Mutations in a minibinder against a LytTR-type domain protein

The target was the HTH LytTR-type domain-containing protein from Filimonas zeae.

Target sequence: MLIEGGKIYSTVITTTESILIRKPLTQLHQTVGYVQFCRVHTAYVVSLDHIVFFTAELINLGSREVPIGRTYREAFYKRITFLGE

Starting binder sequence: SPSRSVRVRAERDGDRLRIDIRLSDGSRKRFEADRREVTYALTPVPRSDVPRLVRLLRRRASAFGFDTVFRYQRRGTLLVRFTSEELRNQ

Structure prediction before any mutation:
């Protein structure tokens, strides 16, 4: 599961559908507030439970790949290493 | 068979290492270690499989020039980081 968005719209992308929401990505992420969602790029929030693999530069979610923004990298690594304590 | 022990098969294809894992419950995990540093989130992995899986993965990866680091998480996810010895400058 992936949320793609910008300053006006966000799209929630699942394995079966895409849902357009008129809400900025930052606001949607804050509103949903689920611990498993992590902002990884200016345009992307990913579900940590759906990551297949990642490198320093990208995250693979199976059928989709998303970039890791440089300013998001450290926070992402802390989240993925400490999740499931 | 579901009662079988953990098995790990690895084969090299150029700079790629292809890995095929069979867990004790019969499930399979297949992937490649083909980047300078890549971390896989293998899920689910039964906790009882972890010691043998780590041992086999480390051995197979090391034979092909890859270092590994492991972390098991409470939700049954095994993180494994592959770092190529040739490209280990990150």
């Amino acid at each position: 599961m992936l949320i793609e968005g910008g300053k006006i719209y966000s799209t929630v992308i699942t394995t079966t559908e895409s849902i357009l929401i008129r809400k900025p990505l930052t606001q949607l992420h804050q509103t949903v507030g689920y611990v498993q969602f992590c902002r990884v790029h200016t345009a992307y929030v990913v579900s940590l439970d759906h990551i297949v693999f990642f490198t320093a530069e990208l995250i693979n979610l199976g059928s989709r790949e998303v970039p890791i923004g440089r300013t998001y990298r450290e926070a992402f690594y802390k989240r993925i290493t400490f999740l499931g304590e | 068979s579901p009662s079988r022990s953990v098995r790990v098969r690895a084969e090299r294809d150029g700079d790629r290492l292809r890995i095929d894992i069979r867990l004790s419950d019969g499930s399979r995990k297949r992937f490649e270690a083909d980047r300078r540093e890549v971390t896989y989130a293998l899920t689910p992995v039964p906790r009882s499989d972890v010691p043998r899986l780590v041992r086999l993965l480390r051995r197979r990866a090391s034979a092909f020039g890859f270092d590994t680091v492991f972390r098991y998480q409470r939700r049954g996810t095994l993180l494994v980081r592959f770092t190529s010895e040739e490209l280990r400058n990150q």

Nothing was measured in a lab: the structures and the effects of the mutations were all computational predictions.

Step 1, Tyr40Met/Ala41Phe/Arg71His, was computed to be strongly unfavorable against the starting design, which remained the baseline. Binder Tyr40 had rested against target Phe53, Ala41 had paired its backbone with target Val52, and Arg71 had grazed target Thr81. The mutant could not be placed reliably on the target. A bulky ring at position 41 may have crowded the paired strands, though that mutation was not tested alone.

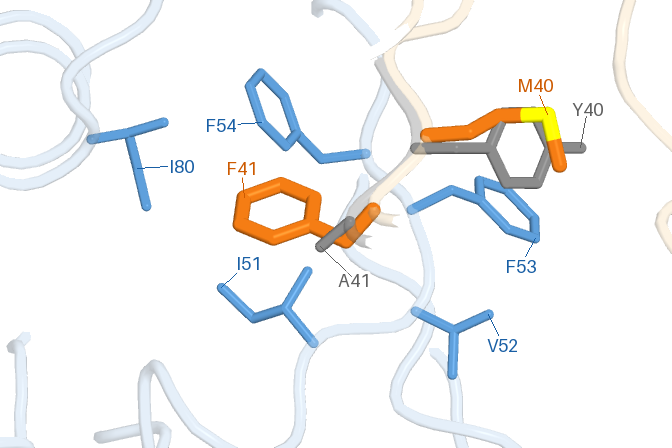
Ala41Phe and Tyr40Met near target Val52, Phe53 and Phe54, with old side chains gray, new ones orange and target residues blue. Throughout, dashed lines are the polar contacts of just the one model drawn; the discussion ignores those that don't recur across predictions.

In step 2, Val38Phe/Leu79Val was expected to hurt badly. Binder Val38 had lain against target Phe53 and Thr55, and Leu79 against target Ile80, but the mutant had no dependable binding mode. Both positions stayed hydrophobic, which suggested that size or shape mattered at one or both.

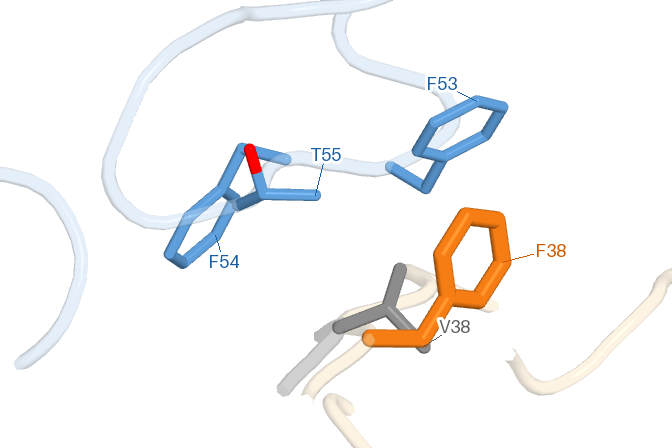
Val38Phe beside target Phe53, Phe54 and Thr55.

Step 3 tried Val38His/Tyr40Ile, which was computed to be highly unfavorable. Both original side chains had touched target Phe53, and without them no convincing complex emerged. A polar imidazole and a shorter, nonaromatic side chain plausibly covered that ring less well.

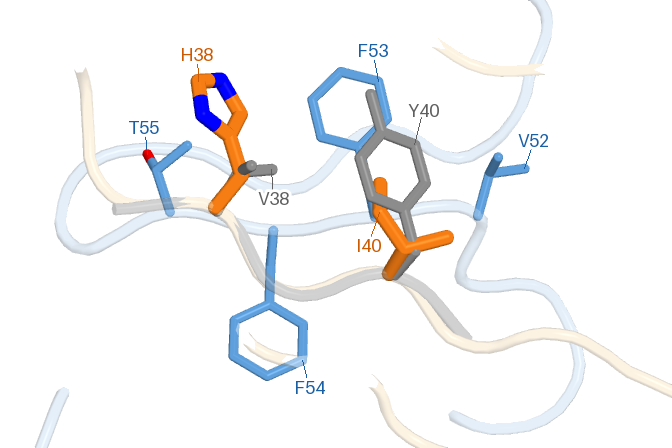
Val38His and Tyr40Ile along target Val52, Phe53, Phe54 and Thr55.

Glu37Gln/Arg74Ile, in step 4, was expected to hurt severely. Binder Glu37 had only brushed target Phe54 and Thr55, and Arg74 had no lasting partner, yet the mutant's placement became uncertain. The contacts did not explain the loss.

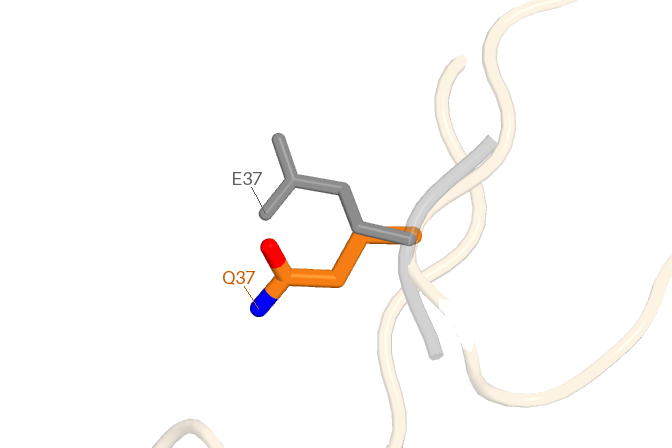
Glu37Gln, with no target residue near enough to be drawn.

Step 5, Arg35Glu/Leu79Ser/Gln90Phe, was computed to be unfavorable by a wide margin. Binder Arg35 had leaned on target Thr55 and Leu79 on target Ile80, while Gln90 had no regular contact. No reliable complex was predicted. Small, polar serine would be a poor partner for isoleucine, although the charge reversal at position 35 could also have contributed.

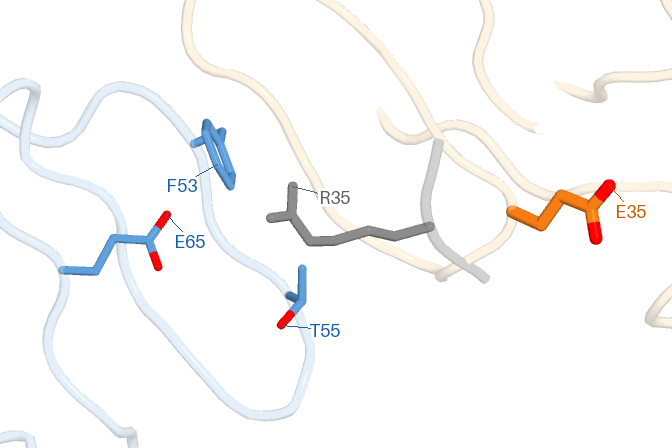
Arg35Glu with target Phe53, Thr55 and Glu65.

For step 6, Arg35Trp/Val38Pro/Arg71Gln was expected to hurt greatly. The old residues had touched target Phe53, Thr55 and, lightly, Thr81; the new ones could not be located with confidence. Proline lacks an amide hydrogen and restricts the backbone, so it may have distorted the binder strand that paired with the target.

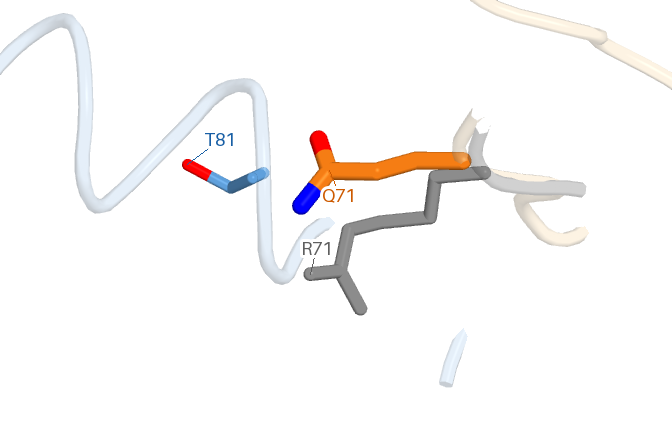
Arg71Gln next to target Thr81.

Step 7 introduced Glu37Asn/Tyr40Ile/Leu79Met and was computed to be very unfavorable. Binder Glu37 had been peripheral, but Tyr40 and Leu79 had covered target Phe53 and Ile80, respectively. The mutant found no settled position. As in step 3, losing the aromatic ring at position 40 was a possible cause.

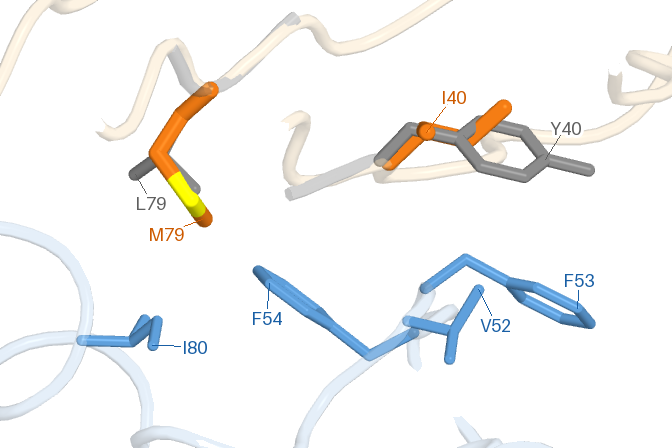
Tyr40Ile and Leu79Met with target Val52, Phe53, Phe54 and Ile80.

In step 8, Thr39Gln/Arg71Leu/Gln90Ala was expected to hurt badly, leaving the starting design as the baseline. Binder Thr39 had sat against target Phe54 and hydrogen-bonded to it backbone to backbone, whereas the other two residues had little or no contact. The mutant's contacts were uncertain. Glutamine lacks threonine's strand-favoring beta branch, which may have weakened the pairing.

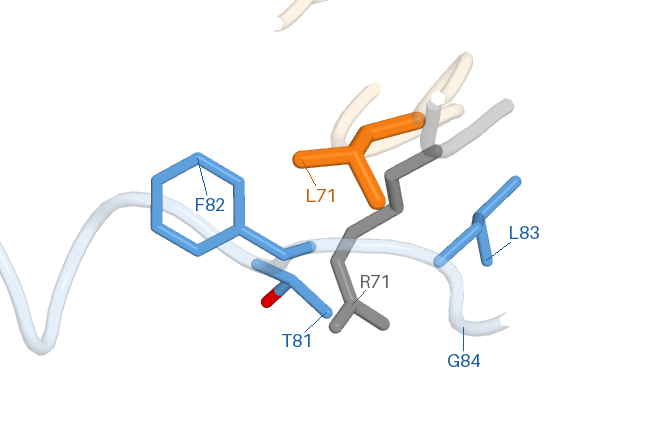
Arg71Leu alongside target Thr81, Phe82, Leu83 and Gly84.

Step 9, Thr43Arg/Pro44Arg/Tyr72Leu, was computed to be favorable, and all three mutations entered the baseline. None of the old residues had engaged the target steadily. The new Arg43 hydrogen-bonded to the backbone of target Leu48, Asp49 and Ile51 and lay against Asp49, while Arg44 and Leu72 still lacked stable partners. Arginine's reach and hydrogen-bond donors suit the exposed carbonyls of a loop, making Arg43 a plausible, though unisolated, source of the gain.

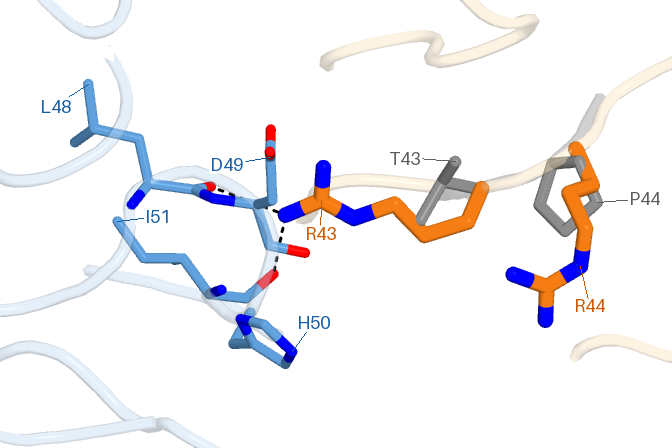
Thr43Arg and Pro44Arg near target Leu48, Asp49, His50 and Ile51.

Val38Tyr/Arg43Ile followed in step 10 and was expected to hurt relative to the new baseline. Ile43, whose side chain cannot donate hydrogen bonds, lost hold of the target loop. Tyr38 only skimmed target Phe54, Thr55 and Ala56, where valine had fitted against Phe53 and Thr55. The binder shifted: its Phe31 and Thr39 met target Phe53 in place of Tyr40, and Thr39 lost its backbone pairing with target Phe54.

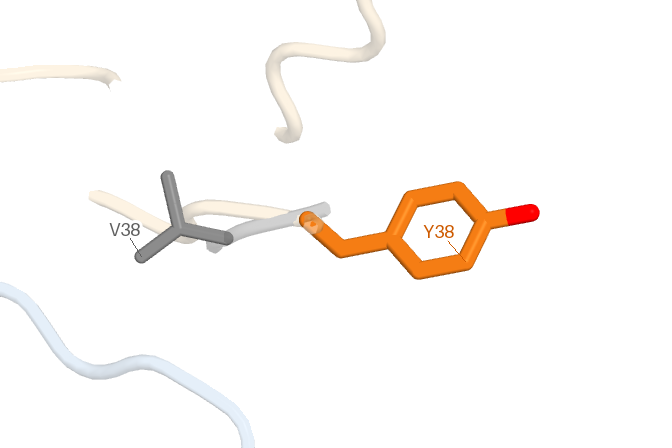
Val38Tyr, with no target residue within drawing range.

Step 11, Thr39Arg/Arg74Phe, was computed to be strongly unfavorable. In the baseline, binder Thr39 paired with target Phe54 and Arg74 touched target Glu85. The mutant gave no trustworthy arrangement. A long, charged side chain may have fitted poorly beside the Phe54 ring, and position 74 also lost its positive charge near an acidic residue.

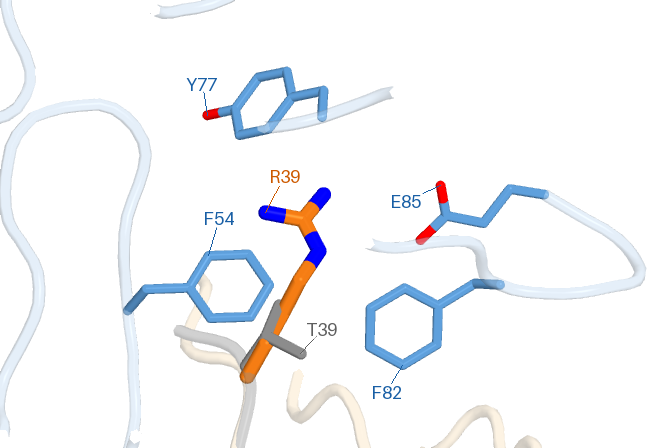
Thr39Arg among target Phe54, Tyr77, Phe82 and Glu85.

In step 12, Arg71Tyr/Gly76Asn was expected to help, and both mutations were carried forward. Binder Tyr71 stayed against target Thr81 but gave up arginine's hydrogen bond to that residue's backbone. Position 76 made no persistent contact before or after. Elsewhere, binder Arg35 regained target Thr55, and Arg74 formed a salt bridge with target Asp49. The benefit may have come from the ring's broad packing surface or from these indirect adjustments.

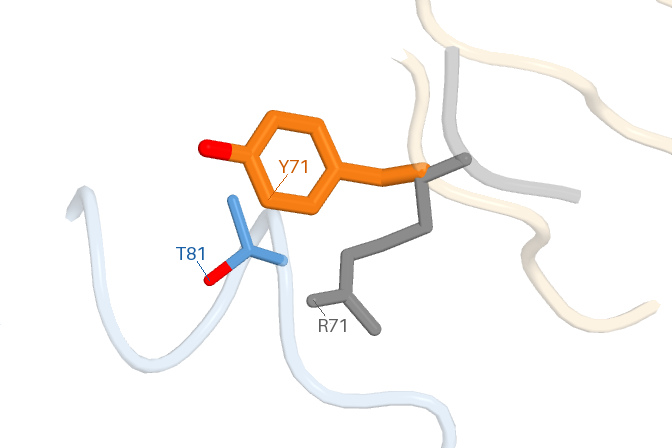
Arg71Tyr beside target Thr81.

Step 13 combined Val38Asp/Thr39Ile/Gln73Met and was computed to be highly unfavorable. Binder Asp38 kept target Phe53 but lost Thr55, while Ile39 preserved threonine's contacts with target Phe54. Met73 exchanged a hydrogen bond to the backbone of target Ile80 for packing against Leu48 and Ile80. The binder moved, gaining contact with target Phe82 and Leu83 as its Arg35 left target Thr55. Placing a carboxylate against the nonpolar Phe53 ring was one likely cost.

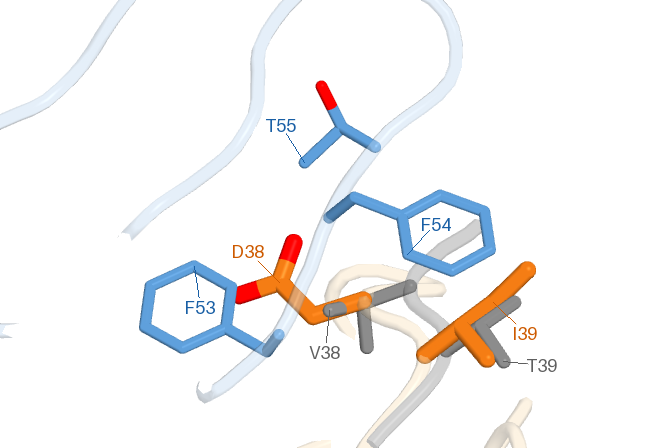
Thr39Ile and Val38Asp with target Phe53, Phe54 and Thr55.

Glu37Val/Thr39Gln, in step 14, was expected to hurt severely. Binder Glu37 had made only glancing contact with target Thr55 and Tyr77, while Thr39 had held target Phe54. As in step 8, a design carrying Gln39 could not be positioned reliably, consistent with a preference for beta branching there.

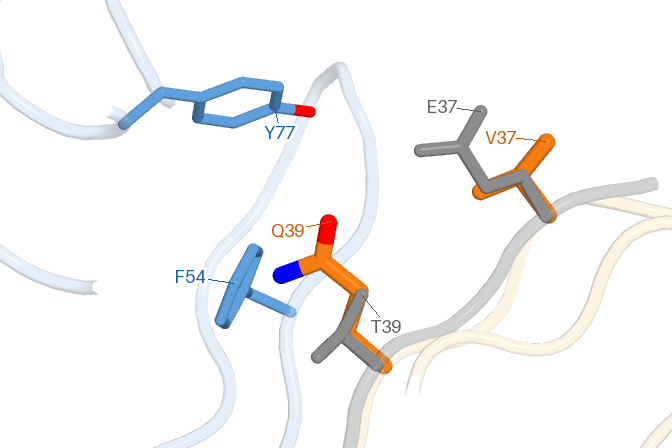
Thr39Gln and Glu37Val near target Phe54 and Tyr77.

Step 15, Glu37Pro/Arg43Ile/Gln73Leu, was computed to be very unfavorable. Binder Pro37 sat more firmly on target Thr55 than glutamate had, but Ile43 again lost the hydrogen bonds to the target loop. Leu73 lay against target Leu83 and Gly84 instead of bonding to Ile80. Binder Tyr40 now paired with target Phe54 and Val38 lost its partners, suggesting that the strand had slipped out of register.

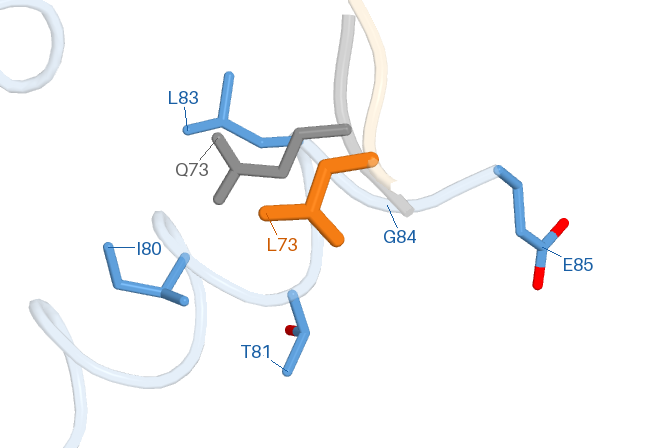
Gln73Leu with target Ile80, Thr81, Leu83, Gly84 and Glu85.

In step 16, Asp67His/Gln73Leu was expected to help greatly, and this design became the baseline. Binder Asp67 had lacked a steady partner, whereas His67 touched and hydrogen-bonded to target Glu85. Leu73 traded glutamine's bond to the target Ile80 backbone for nonpolar contact with target Leu48. The binder shifted so that its Arg58 bonded to the backbone of target Glu85 and its Val69 met target Phe82 and Glu85, while Arg35 and Val38 left target Thr55.

Removing a negative charge may have eased the approach to the target's acidic end. Gln73Leu had also appeared in step 15, so its value probably depended on the accompanying residues, and neither mutation could be credited alone.

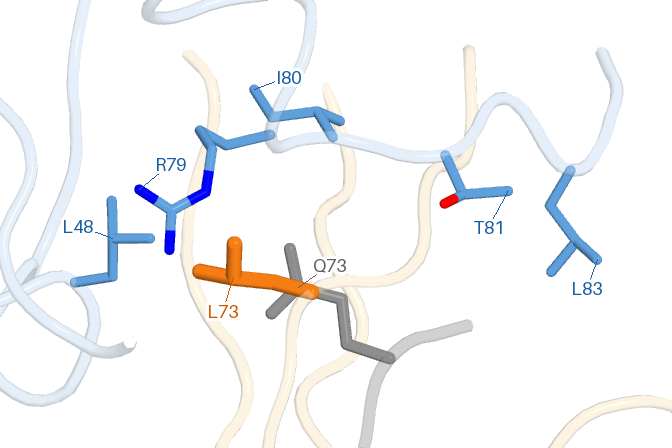
Gln73Leu among target Leu48, Arg79, Ile80, Thr81 and Leu83.

Step 17 tried Arg58Tyr/Tyr71Leu, which was computed to be strongly unfavorable. Binder Arg58 had held target Glu85, and Tyr71 had spread across target Ile80, Thr81 and Phe82. No well-defined complex remained. Leucine may have been too short for a site that had accepted arginine and tyrosine, although this step could not separate the two mutations.

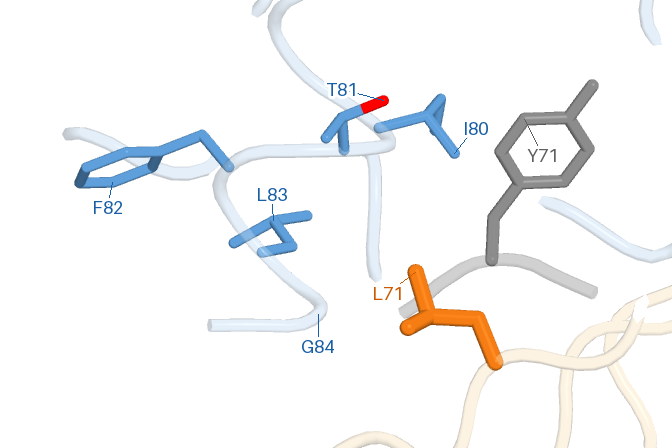
Tyr71Leu along target Ile80, Thr81, Phe82, Leu83 and Gly84.

For step 18, Tyr40Gln/Leu79Ile was expected to hurt badly. Binder Tyr40 had covered target Phe53, and Leu79 had nestled against target Phe54 and Ile80; where the mutant sat was unclear. Glutamine removed an aromatic surface and isoleucine moved a branch toward the backbone, either of which could have spoiled the hydrophobic fit.

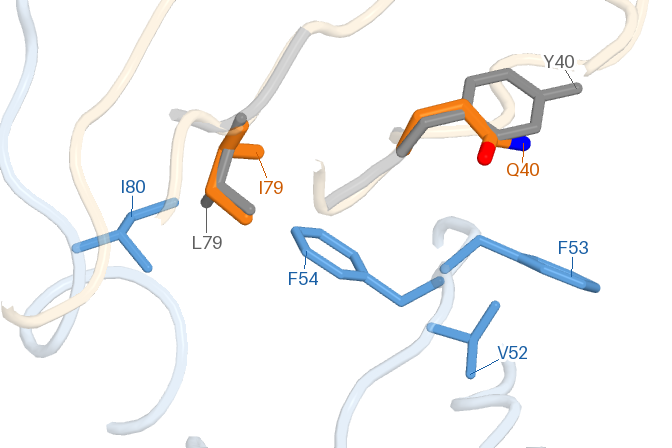
Leu79Ile and Tyr40Gln with target Val52, Phe53, Phe54 and Ile80.

Step 19, Thr39Ile/Arg58Tyr, was computed to be roughly neutral and was not kept. Binder Ile39 maintained the backbone pairing and packing with target Phe54, while Tyr58 let go of target Glu85. Binder Ala41 gained packing against target Ile51 and Val52, Arg43 traded contacts with target Leu48 and Asp49 for His50, and Tyr40 left target Phe53. Both mutations were tolerated here, pointing toward Tyr71Leu as the main problem in step 17 and away from Thr39Ile in step 13.

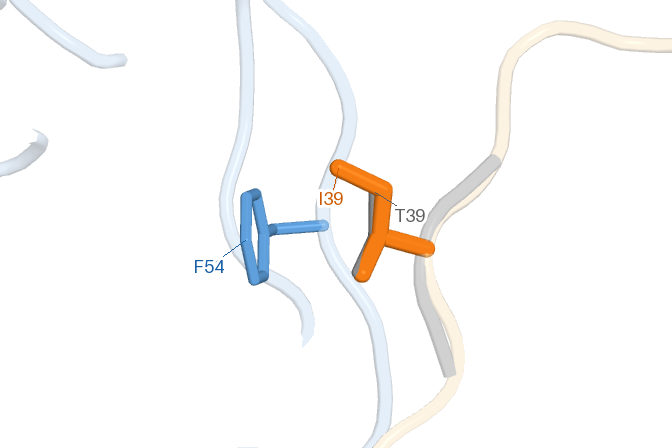
Thr39Ile next to target Phe54.

The best design overall came from step 16 and carried Thr43Arg/Pro44Arg/Asp67His/Arg71Tyr/Tyr72Leu/Gln73Leu/Gly76Asn. It was computed to be far more favorable than the start, with a confidently predicted interface.

Final binder sequence: SPSRSVRVRAERDGDRLRIDIRLSDGSRKRFEADRREVTYALRRVPRSDVPRLVRLLRRRASAFGFHTVFYLLRRNTLLVRFTSEELRNQ

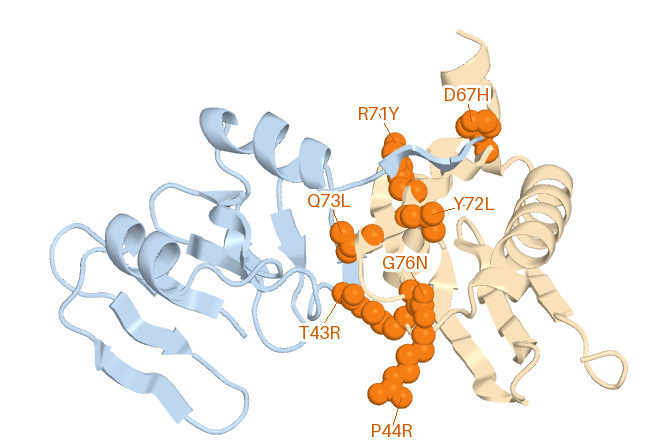
The whole final complex, with the target pale blue, the binder pale orange and side chains that differ from the start as orange spheres.

The predictions favored a binder that paired its backbone with two target strands: binder Thr39 and Ala41 with target Phe54 and Val52, and binder Phe70 and Leu72 with the target stretch from Thr81 to Gly84. Side-chain preferences were inferences, since mutations always came in groups. Around target Phe53, Phe54 and Ile80, the favored binder residues were a compact valine at 38, beta-branched threonine or isoleucine at 39, aromatic tyrosine at 40, small alanine at 41 and leucine at 79.

At the target loop from Leu48 to Ile51, the predictions favored binder Arg43 for hydrogen bonds to the backbone, Leu73 for nonpolar packing and Arg74 for a salt bridge to target Asp49. Along the target's C-terminal stretch, they favored a broad Tyr71 ring, nonpolar Val69 and a hydrogen-bonding His67 near target Glu85, while binder Arg58 appeared replaceable. They disfavored designs with bulky, charged or proline residues at 38, long polar side chains at 39, no ring at 40, isoleucine at 43, or any tested replacement of Leu79, even a conservative one.